# Mutating a nanobody against a selenoprotein W-related protein

The target was a selenoprotein W-related protein, possibly a single domain of it, and the binder was a 125-residue nanobody. All structures and outcomes here were computed predictions, untested by experiment.

Target sequence: MTTKIKIKYCVPCGYLAKAEEFKKALEEKGGEVELVEGDRGVFDVWVNDKLVFSKHEQGRYPEIEEITSKLP

Starting nanobody: QVQLVESGGGSVQAGGSLRLSCAASGSTSSLYTLGWFRQAPGKEREGVAALIRVFGTTYYANSVKGRFTVSLDNAKNTVYLQMNSLKPEDTALYYCAAVESDYAYWDDPEDYKYWGQGTQVTVSA

In silico complex, binder last:
Amino acid sequence: MTTKIKIKYCVPCGYLAKAEEFKKALEEKGGEVELVEGDRGVFDVWVNDKLVFSKHEQGRYPEIEEITSKLP
Amino acid sequence: QVQLVESGGGSVQAGGSLRLSCAASGSTSSLYTLGWFRQAPGKEREGVAALIRVFGTTYYANSVKGRFTVSLDNAKNTVYLQMNSLKPEDTALYYCAAVESDYAYWDDPEDYKYWGQGTQVTVSA
Repeated sequence: MTTKIKIKYCVPCGYLAKAEEFKKALEEKGGEVELVEGDRGVFDVWVNDKLVFSKHEQGRYPEIEEITSKLP
Repeated sequence: QVQLVESGGGSVQAGGSLRLSCAASGSTSSLYTLGWFRQAPGKEREGVAALIRVFGTTYYANSVKGRFTVSLDNAKNTVYLQMNSLKPEDTALYYCAAVESDYAYWDDPEDYKYWGQGTQVTVSA
């Protein structure tokens, strides 16, 4: 089964470059990544429909290892 | 604690080019979004172009895409707006703006903290 990953991010805030960096890295690990537009300040990552990182909650971008460590 | 100074405005005929400069001084390493706005007489200030400093990502208003290019010289702390194929409707007072927040909308002037005094661009038919 392919791991489903969703990255929800604020497009007009300029987070696209970070979202694409994560998409590339997670696809190299076999994930299926969907990028979805989010509200102001949002950078949230779901793995198999579970929220694993939220920028609002943590006050920072994730490190890629924080997401890859949560892959099945 | 950031000062912005625009230069490079002037008068040109339609089809011409101008390069605007915005020199930043002070605590410039903290800036996240650097933007250009313009205000024509009787109109609201509108976003023209912006650059996300750490990523190099750029945004443009639809009316200027393909004609204007925003760029940053980190060594000089200077943002440029290269304006090609200028049209009379580009006539406006152009402002440089900047903000530290990483959640500012690039085209929303209320999200920007630092502003220059503006430089006039006049494009004659």

Residues are numbered sequentially along each chain, without an antibody numbering scheme. The target site centred on the stretch Cys10, Val11, Pro12, Cys13, Gly14 and Tyr15. Around it lay Ala17, Lys18, Lys55, Tyr61 and a loop carrying Asp39, Arg40 and Gly41.

The starting nanobody met this site with its three binding loops: Tyr32 in CDR1; Ile52, Phe55 and Tyr59 in CDR2; and Asp102, Tyr103, Tyr105, Trp106 and Asp111 in CDR3. Each mutant was made from, and compared with, the best design so far, called the baseline.

## 1. Tyr59Phe

The Tyr59Phe mutant's predicted affinity for the target increased. In CDR2, Tyr59 had hydrogen-bonded to the backbone of target Val11 and Gly14 and rested against Gly14. Phenylalanine, lacking the hydroxyl, gave up those bonds and packed against target Val11, Pro12 and Gly14. A buried hydroxyl must shed its water, and perhaps these bonds had not repaid that cost. Phe59 entered the baseline.

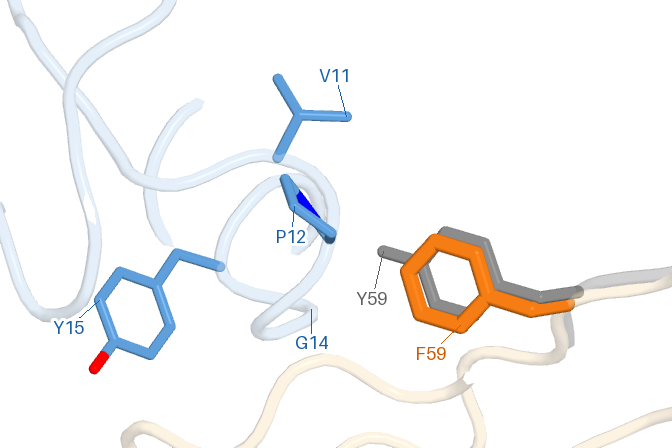
Tyr59Phe, with the old side chain in gray, the new one in orange, and target Val11, Pro12, Gly14 and Tyr15 in blue. Each close-up shows one of several predicted models, with close polar atoms joined by dashes; the text follows the consensus of the predictions, so the two can differ.

## 2. Thr57Arg

The prediction was that Thr57Arg greatly weakened binding. Thr57, in CDR2, had only grazed target Gly14 and Ala17, and with arginine the nanobody could not be placed reliably. A long, charged side chain may not have fitted there. Thr57 stayed.

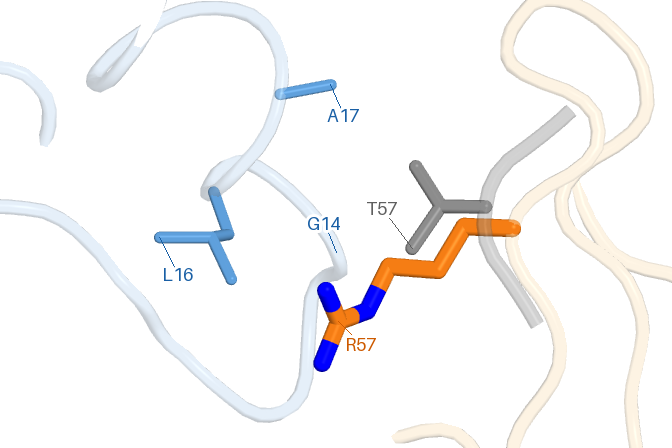
Thr57Arg beside target Gly14, Leu16 and Ala17.

## 3. Asp108Lys

Asp108Lys seemed to help predicted binding. In the baseline, Asp108 of CDR3 formed a salt bridge with target Arg40, whereas lysine made no lasting contact with the target. Losing a salt bridge would ordinarily be a cost, so the contacts did not explain the gain. Lys108 was carried forward.

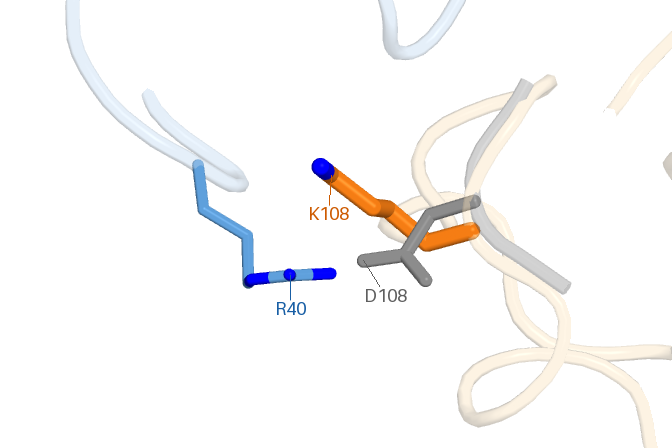
Asp108Lys beside target Arg40.

## 4. Phe55Leu

The Phe55Leu mutant's modelled affinity decreased. The ring of Phe55, in CDR2, had lain against target Ala17 and Lys18, while leucine only brushed target Gly14, Lys18 and Tyr61. Leucine is also hydrophobic, but its smaller, branched side chain probably covered this surface less well. The baseline kept Phe55.

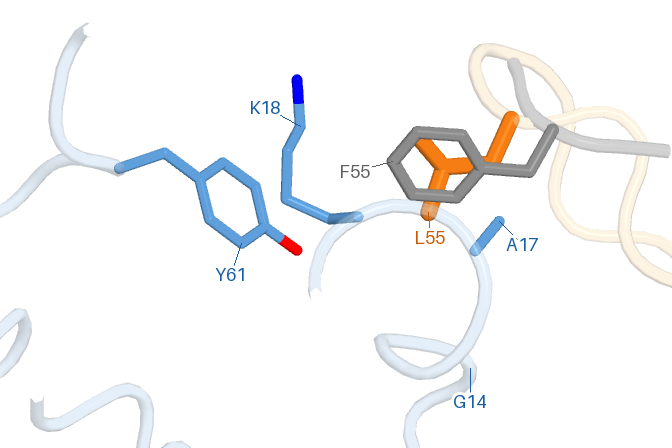
Phe55Leu with target Gly14, Ala17, Lys18 and Tyr61.

## 5. Phe55Tyr

Phe55Tyr was predicted to weaken binding. Tyrosine still rested on target Ala17 but no longer on Lys18, and binder Tyr32 lost its hydrogen bond to target Tyr61. An aromatic ring alone was apparently insufficient, and the added hydroxyl may have shifted how the loops sat. The mutation was dropped.

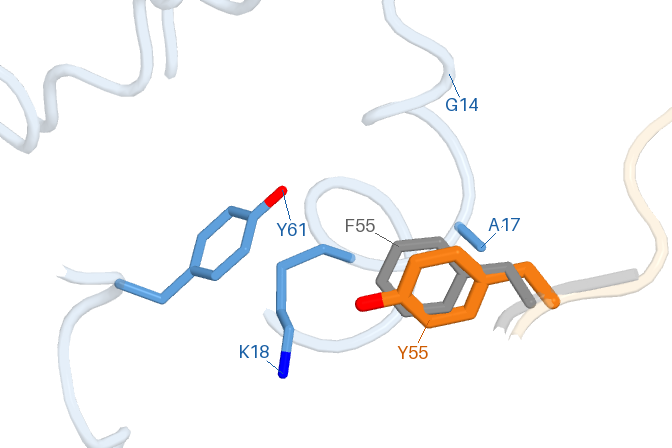
Phe55Tyr with target Gly14, Ala17, Lys18 and Tyr61.

## 6. Phe55Ile

Phe55Ile seemed to hurt computed binding badly. Packing against target Ala17 and Lys18 gave way to faint contact with Gly14 and Ala17. Hydrogen bonds also disappeared between binder Tyr32 and target Tyr61, and between the backbone of binder Tyr103 and target Arg40. Isoleucine branches close to the backbone, and its shape may have unsettled the wider interface. Phe55 again remained.

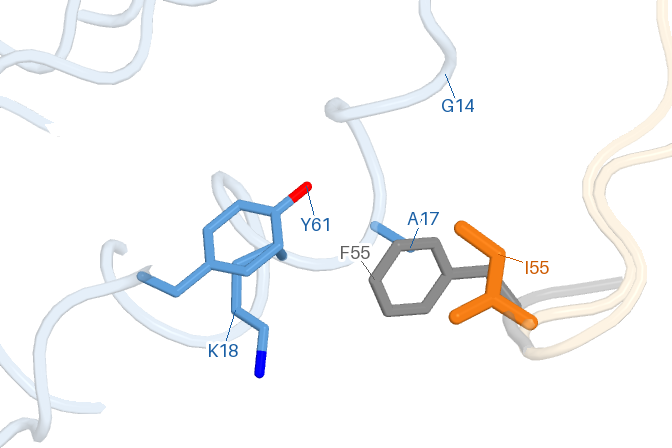
Phe55Ile with target Gly14, Ala17, Lys18 and Tyr61.

## 7. Ile52Val

The Ile52Val mutant's predicted affinity was roughly maintained. Ile52, in CDR2, had packed against target Gly14, and valine, one carbon smaller, just reached target Cys13 and Gly14. That packing therefore seemed to contribute little. With no clear gain, the baseline kept Ile52.

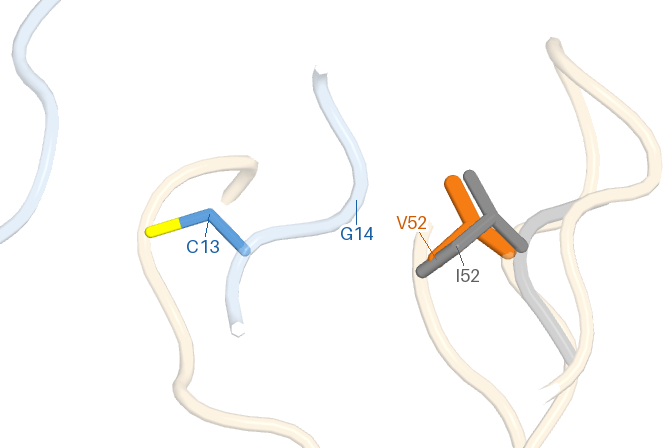
Ile52Val near target Cys13 and Gly14.

## 8. Tyr105Glu

The prediction was that Tyr105Glu sharply weakened binding. Tyr105, in CDR3, had nestled against target Cys10, Pro12, Cys13 and Arg40 and hydrogen-bonded to that arginine's backbone. Glutamate kept only the packing with Pro12 and Arg40 and formed no salt bridge. A nearby opposite charge was apparently no substitute for a broad ring over a largely nonpolar patch. Tyr105 stayed.

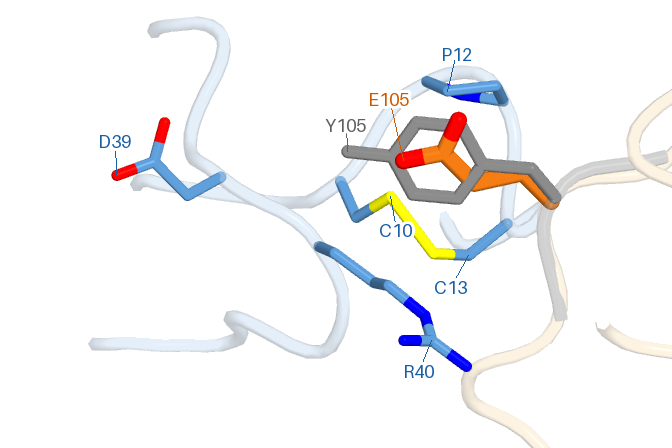
Tyr105Glu among target Cys10, Pro12, Cys13, Asp39 and Arg40.

## 9. Asp102Arg

Asp102Arg appeared to do severe harm to modelled binding. Asp102, in CDR3, had made a salt bridge with target Lys55 and, through its own backbone, a hydrogen bond to target Tyr15. The mutant gave no trustworthy arrangement of the complex. Charge reversal plausibly turned attraction to the lysine into repulsion, though bulk could also have mattered. The mutation was discarded.

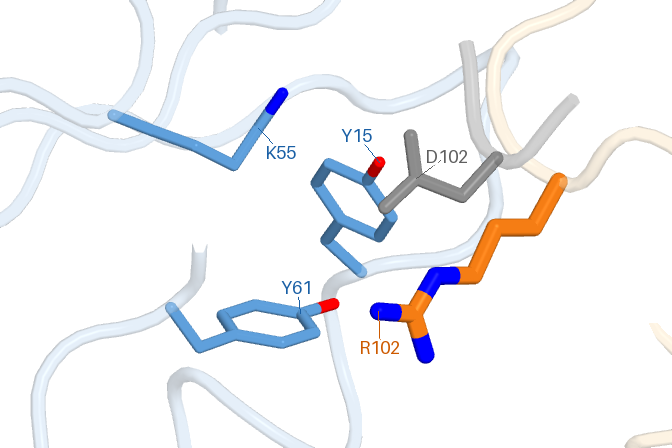
Asp102Arg with target Tyr15, Lys55 and Tyr61.

## 10. Tyr103Glu

The Tyr103Glu mutant's computed affinity increased. This CDR3 position kept its backbone hydrogen bond to target Arg40, while its packing moved from Arg40 to Gly41. Binder Tyr32 exchanged its hydrogen bond to target Tyr61 for one to the backbone of target Cys13, and binder Asp102 gained packing against target Tyr15.

A bond made by the backbone can survive a very different side chain. The gain may have come from adding an acid near a positively charged part of the target, or from the neighbouring rearrangements. Glu103 joined Phe59 and Lys108 in the baseline.

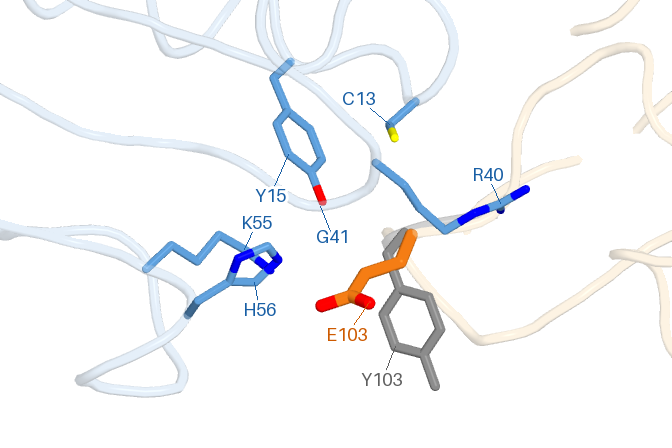
Tyr103Glu among target Cys13, Tyr15, Arg40, Gly41, Lys55 and His56.

## 11. Ala104Gln

Ala104Gln was predicted to weaken binding greatly. At this CDR3 position, alanine and glutamine both made only glancing contact with target Pro12, Cys13 and Arg40, so the contacts left the loss unexplained. One possibility is that the loop needed a small residue here to hold its shape. Ala104 was retained.

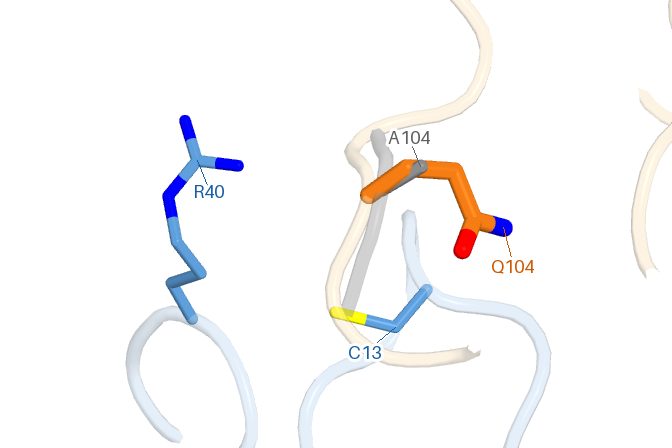
Ala104Gln near target Cys13 and Arg40.

## 12. Asp111Asn

Asp111Asn seemed to hurt predicted binding severely. Asp111, in CDR3, had formed a salt bridge with target Arg40, and the mutant could not be positioned with confidence. Asparagine is nearly the same size as aspartate but neutral, which pointed to the charge as the important feature. The baseline was unchanged.

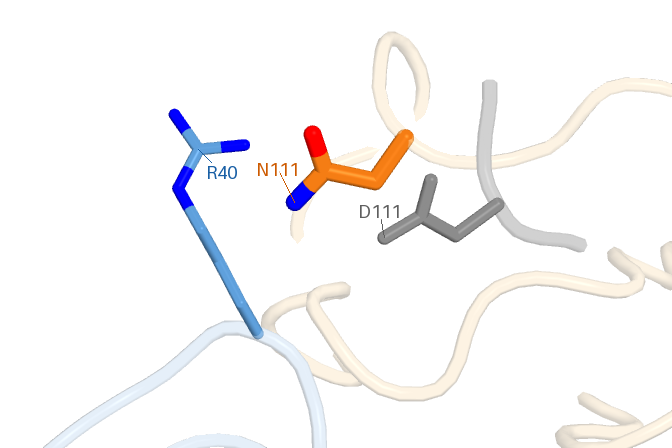
Asp111Asn beside target Arg40.

## 13. Thr33Ser

The Thr33Ser mutant's modelled affinity increased. Neither residue at this CDR1 position touched the target consistently. Elsewhere, binder Phe55 gained packing against target Tyr61 and binder Asp102 gained a hydrogen bond to it, while binder Ile52 lost its packing against target Gly14. The effect was presumably indirect, with removal of a methyl group letting neighbouring loops settle differently. Ser33 was carried forward.

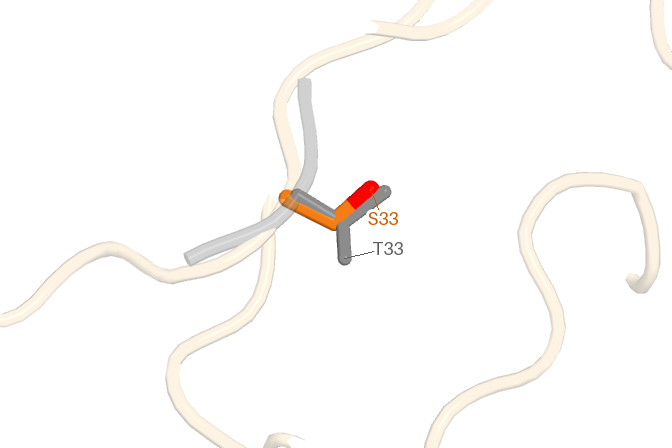
Thr33Ser, with no target residue close enough to be drawn.

## 14. Asp111Asn

Repeated on the baseline containing Ser33, Asp111Asn was again predicted to weaken binding greatly. The salt bridge with target Arg40 vanished, and asparagine held no stable contact. In the binder, Asp102 traded its hydrogen bond to target Tyr61 for one to target Tyr15, Glu103 lost its backbone bond to target Arg40, and Tyr105 came away from target Cys10. This suggested that the salt bridge helped to position much of CDR3. Asp111 stayed.

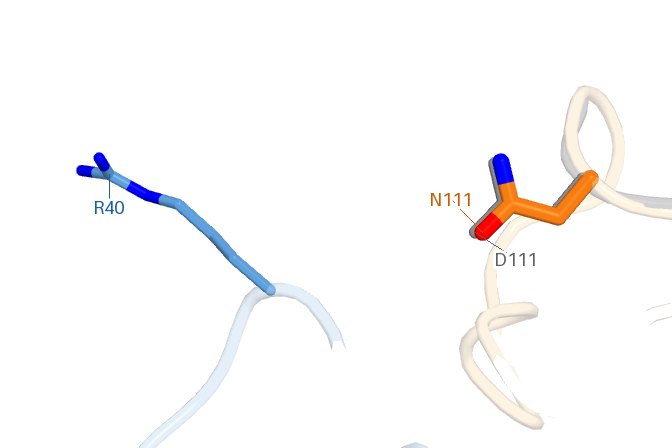
Asp111Asn shown with target Arg40.

## 15. Asp102Trp

Asp102Trp appeared very damaging to computed binding. Tryptophan kept the backbone hydrogen bond to target Tyr15 and leaned on target Tyr61, but lost the packing against Tyr15, the hydrogen bond to Tyr61 and the salt bridge with target Lys55. Binder Glu103 picked up a bridge to that lysine and binder Phe55 gained packing against target Gly14, yet these did not compensate. Together with Asp102Arg, this suggested a preference for a small acid, and Asp102 was kept.

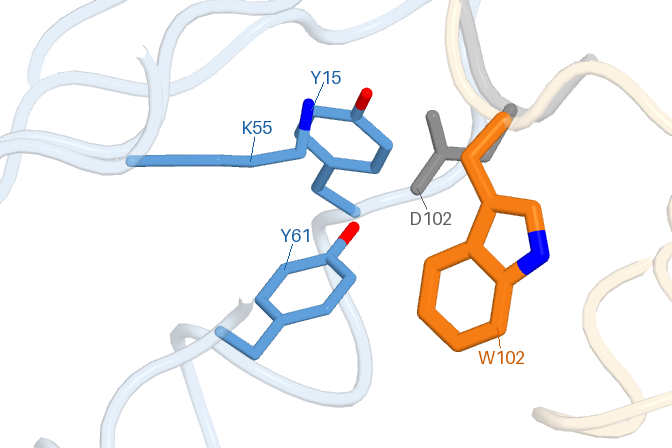
Asp102Trp with target Tyr15, Lys55 and Tyr61.

## 16. Phe59Leu

The Phe59Leu mutant's predicted affinity was about the same as the baseline's. Phe59 had rested on target Pro12 and Gly14, whereas leucine made no persistent contact, and binder Tyr105 lost its hydrogen bond to the backbone of target Arg40. The earlier gain from Tyr59Phe may thus have owed more to removing the hydroxyl than to ring packing. Phe59 remained.

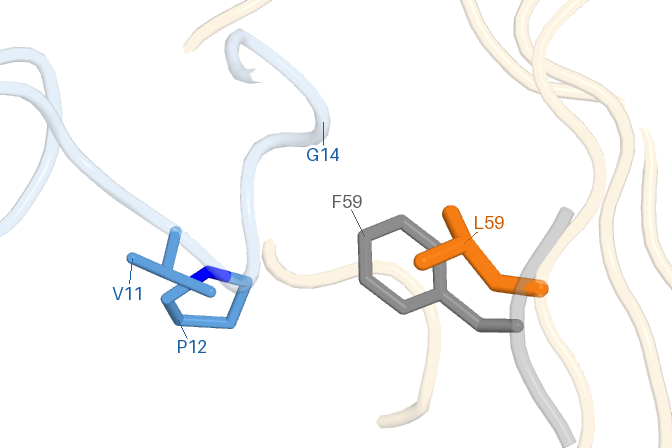
Phe59Leu near target Val11, Pro12 and Gly14.

## 17. Lys108Asp

The prediction was that Lys108Asp left binding essentially unchanged. This reversal restored the salt bridge with target Arg40 where lysine had made no lasting contact. Lysine's earlier advantage was not evident in a baseline that now included Glu103 and Ser33, so it may have depended on context. Lys108 stayed.

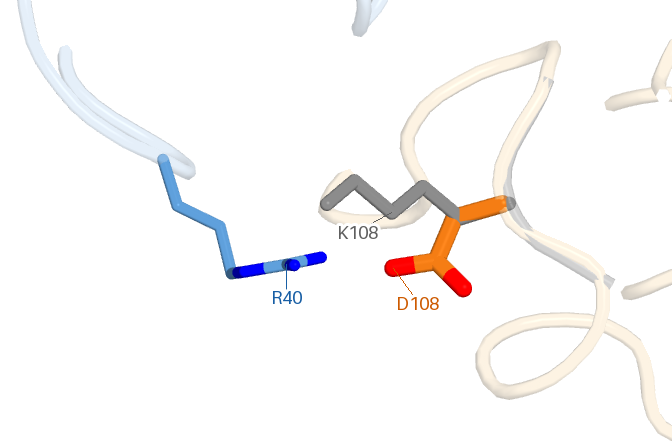
Lys108Asp beside target Arg40.

## The resulting design

The best design was Thr33Ser/Tyr59Phe/Tyr103Glu/Asp108Lys. It was predicted to bind far better than the starting nanobody, and its interface was modelled with confidence.

Final nanobody: QVQLVESGGGSVQAGGSLRLSCAASGSTSSLYSLGWFRQAPGKEREGVAALIRVFGTTFYANSVKGRFTVSLDNAKNTVYLQMNSLKPEDTALYYCAAVESDEAYWDKPEDYKYWGQGTQVTVSA

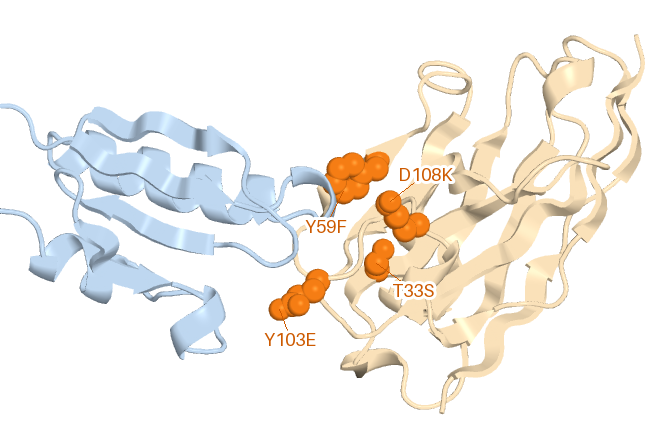
The whole final complex, with the target in pale blue, the binder in pale orange and the side chains that differ from the start as orange spheres.

## What this target wants from a binder

The predictions favored aromatic rings at two binder positions: Phe55 against target Tyr15, Ala17, Lys18 and Tyr61, and Tyr105 over target Cys10, Pro12, Cys13 and Arg40. They also favored small acids facing the target's positive charges, with Asp102 paired to target Lys55 and Asp111 to target Arg40. Binder Tyr32 and Trp106 bonded to the target backbone at Cys13 and Pro12 respectively, though neither was mutated.

Around this core of the binder, the predictions preferred a nonpolar residue at 59, glutamate over tyrosine at 103, and serine over threonine at 33. Position 52 tolerated valine, and position 108 ultimately accepted either lysine or aspartate.

The changes they disfavored were replacing Phe55 with leucine, isoleucine or tyrosine, trading the Tyr105 ring for an acid, neutralizing Asp111, and putting a large, non-acidic residue at 102. Arginine at 57 and glutamine at 104 also fared very poorly, so light contact with the target should not be read as room for a larger side chain.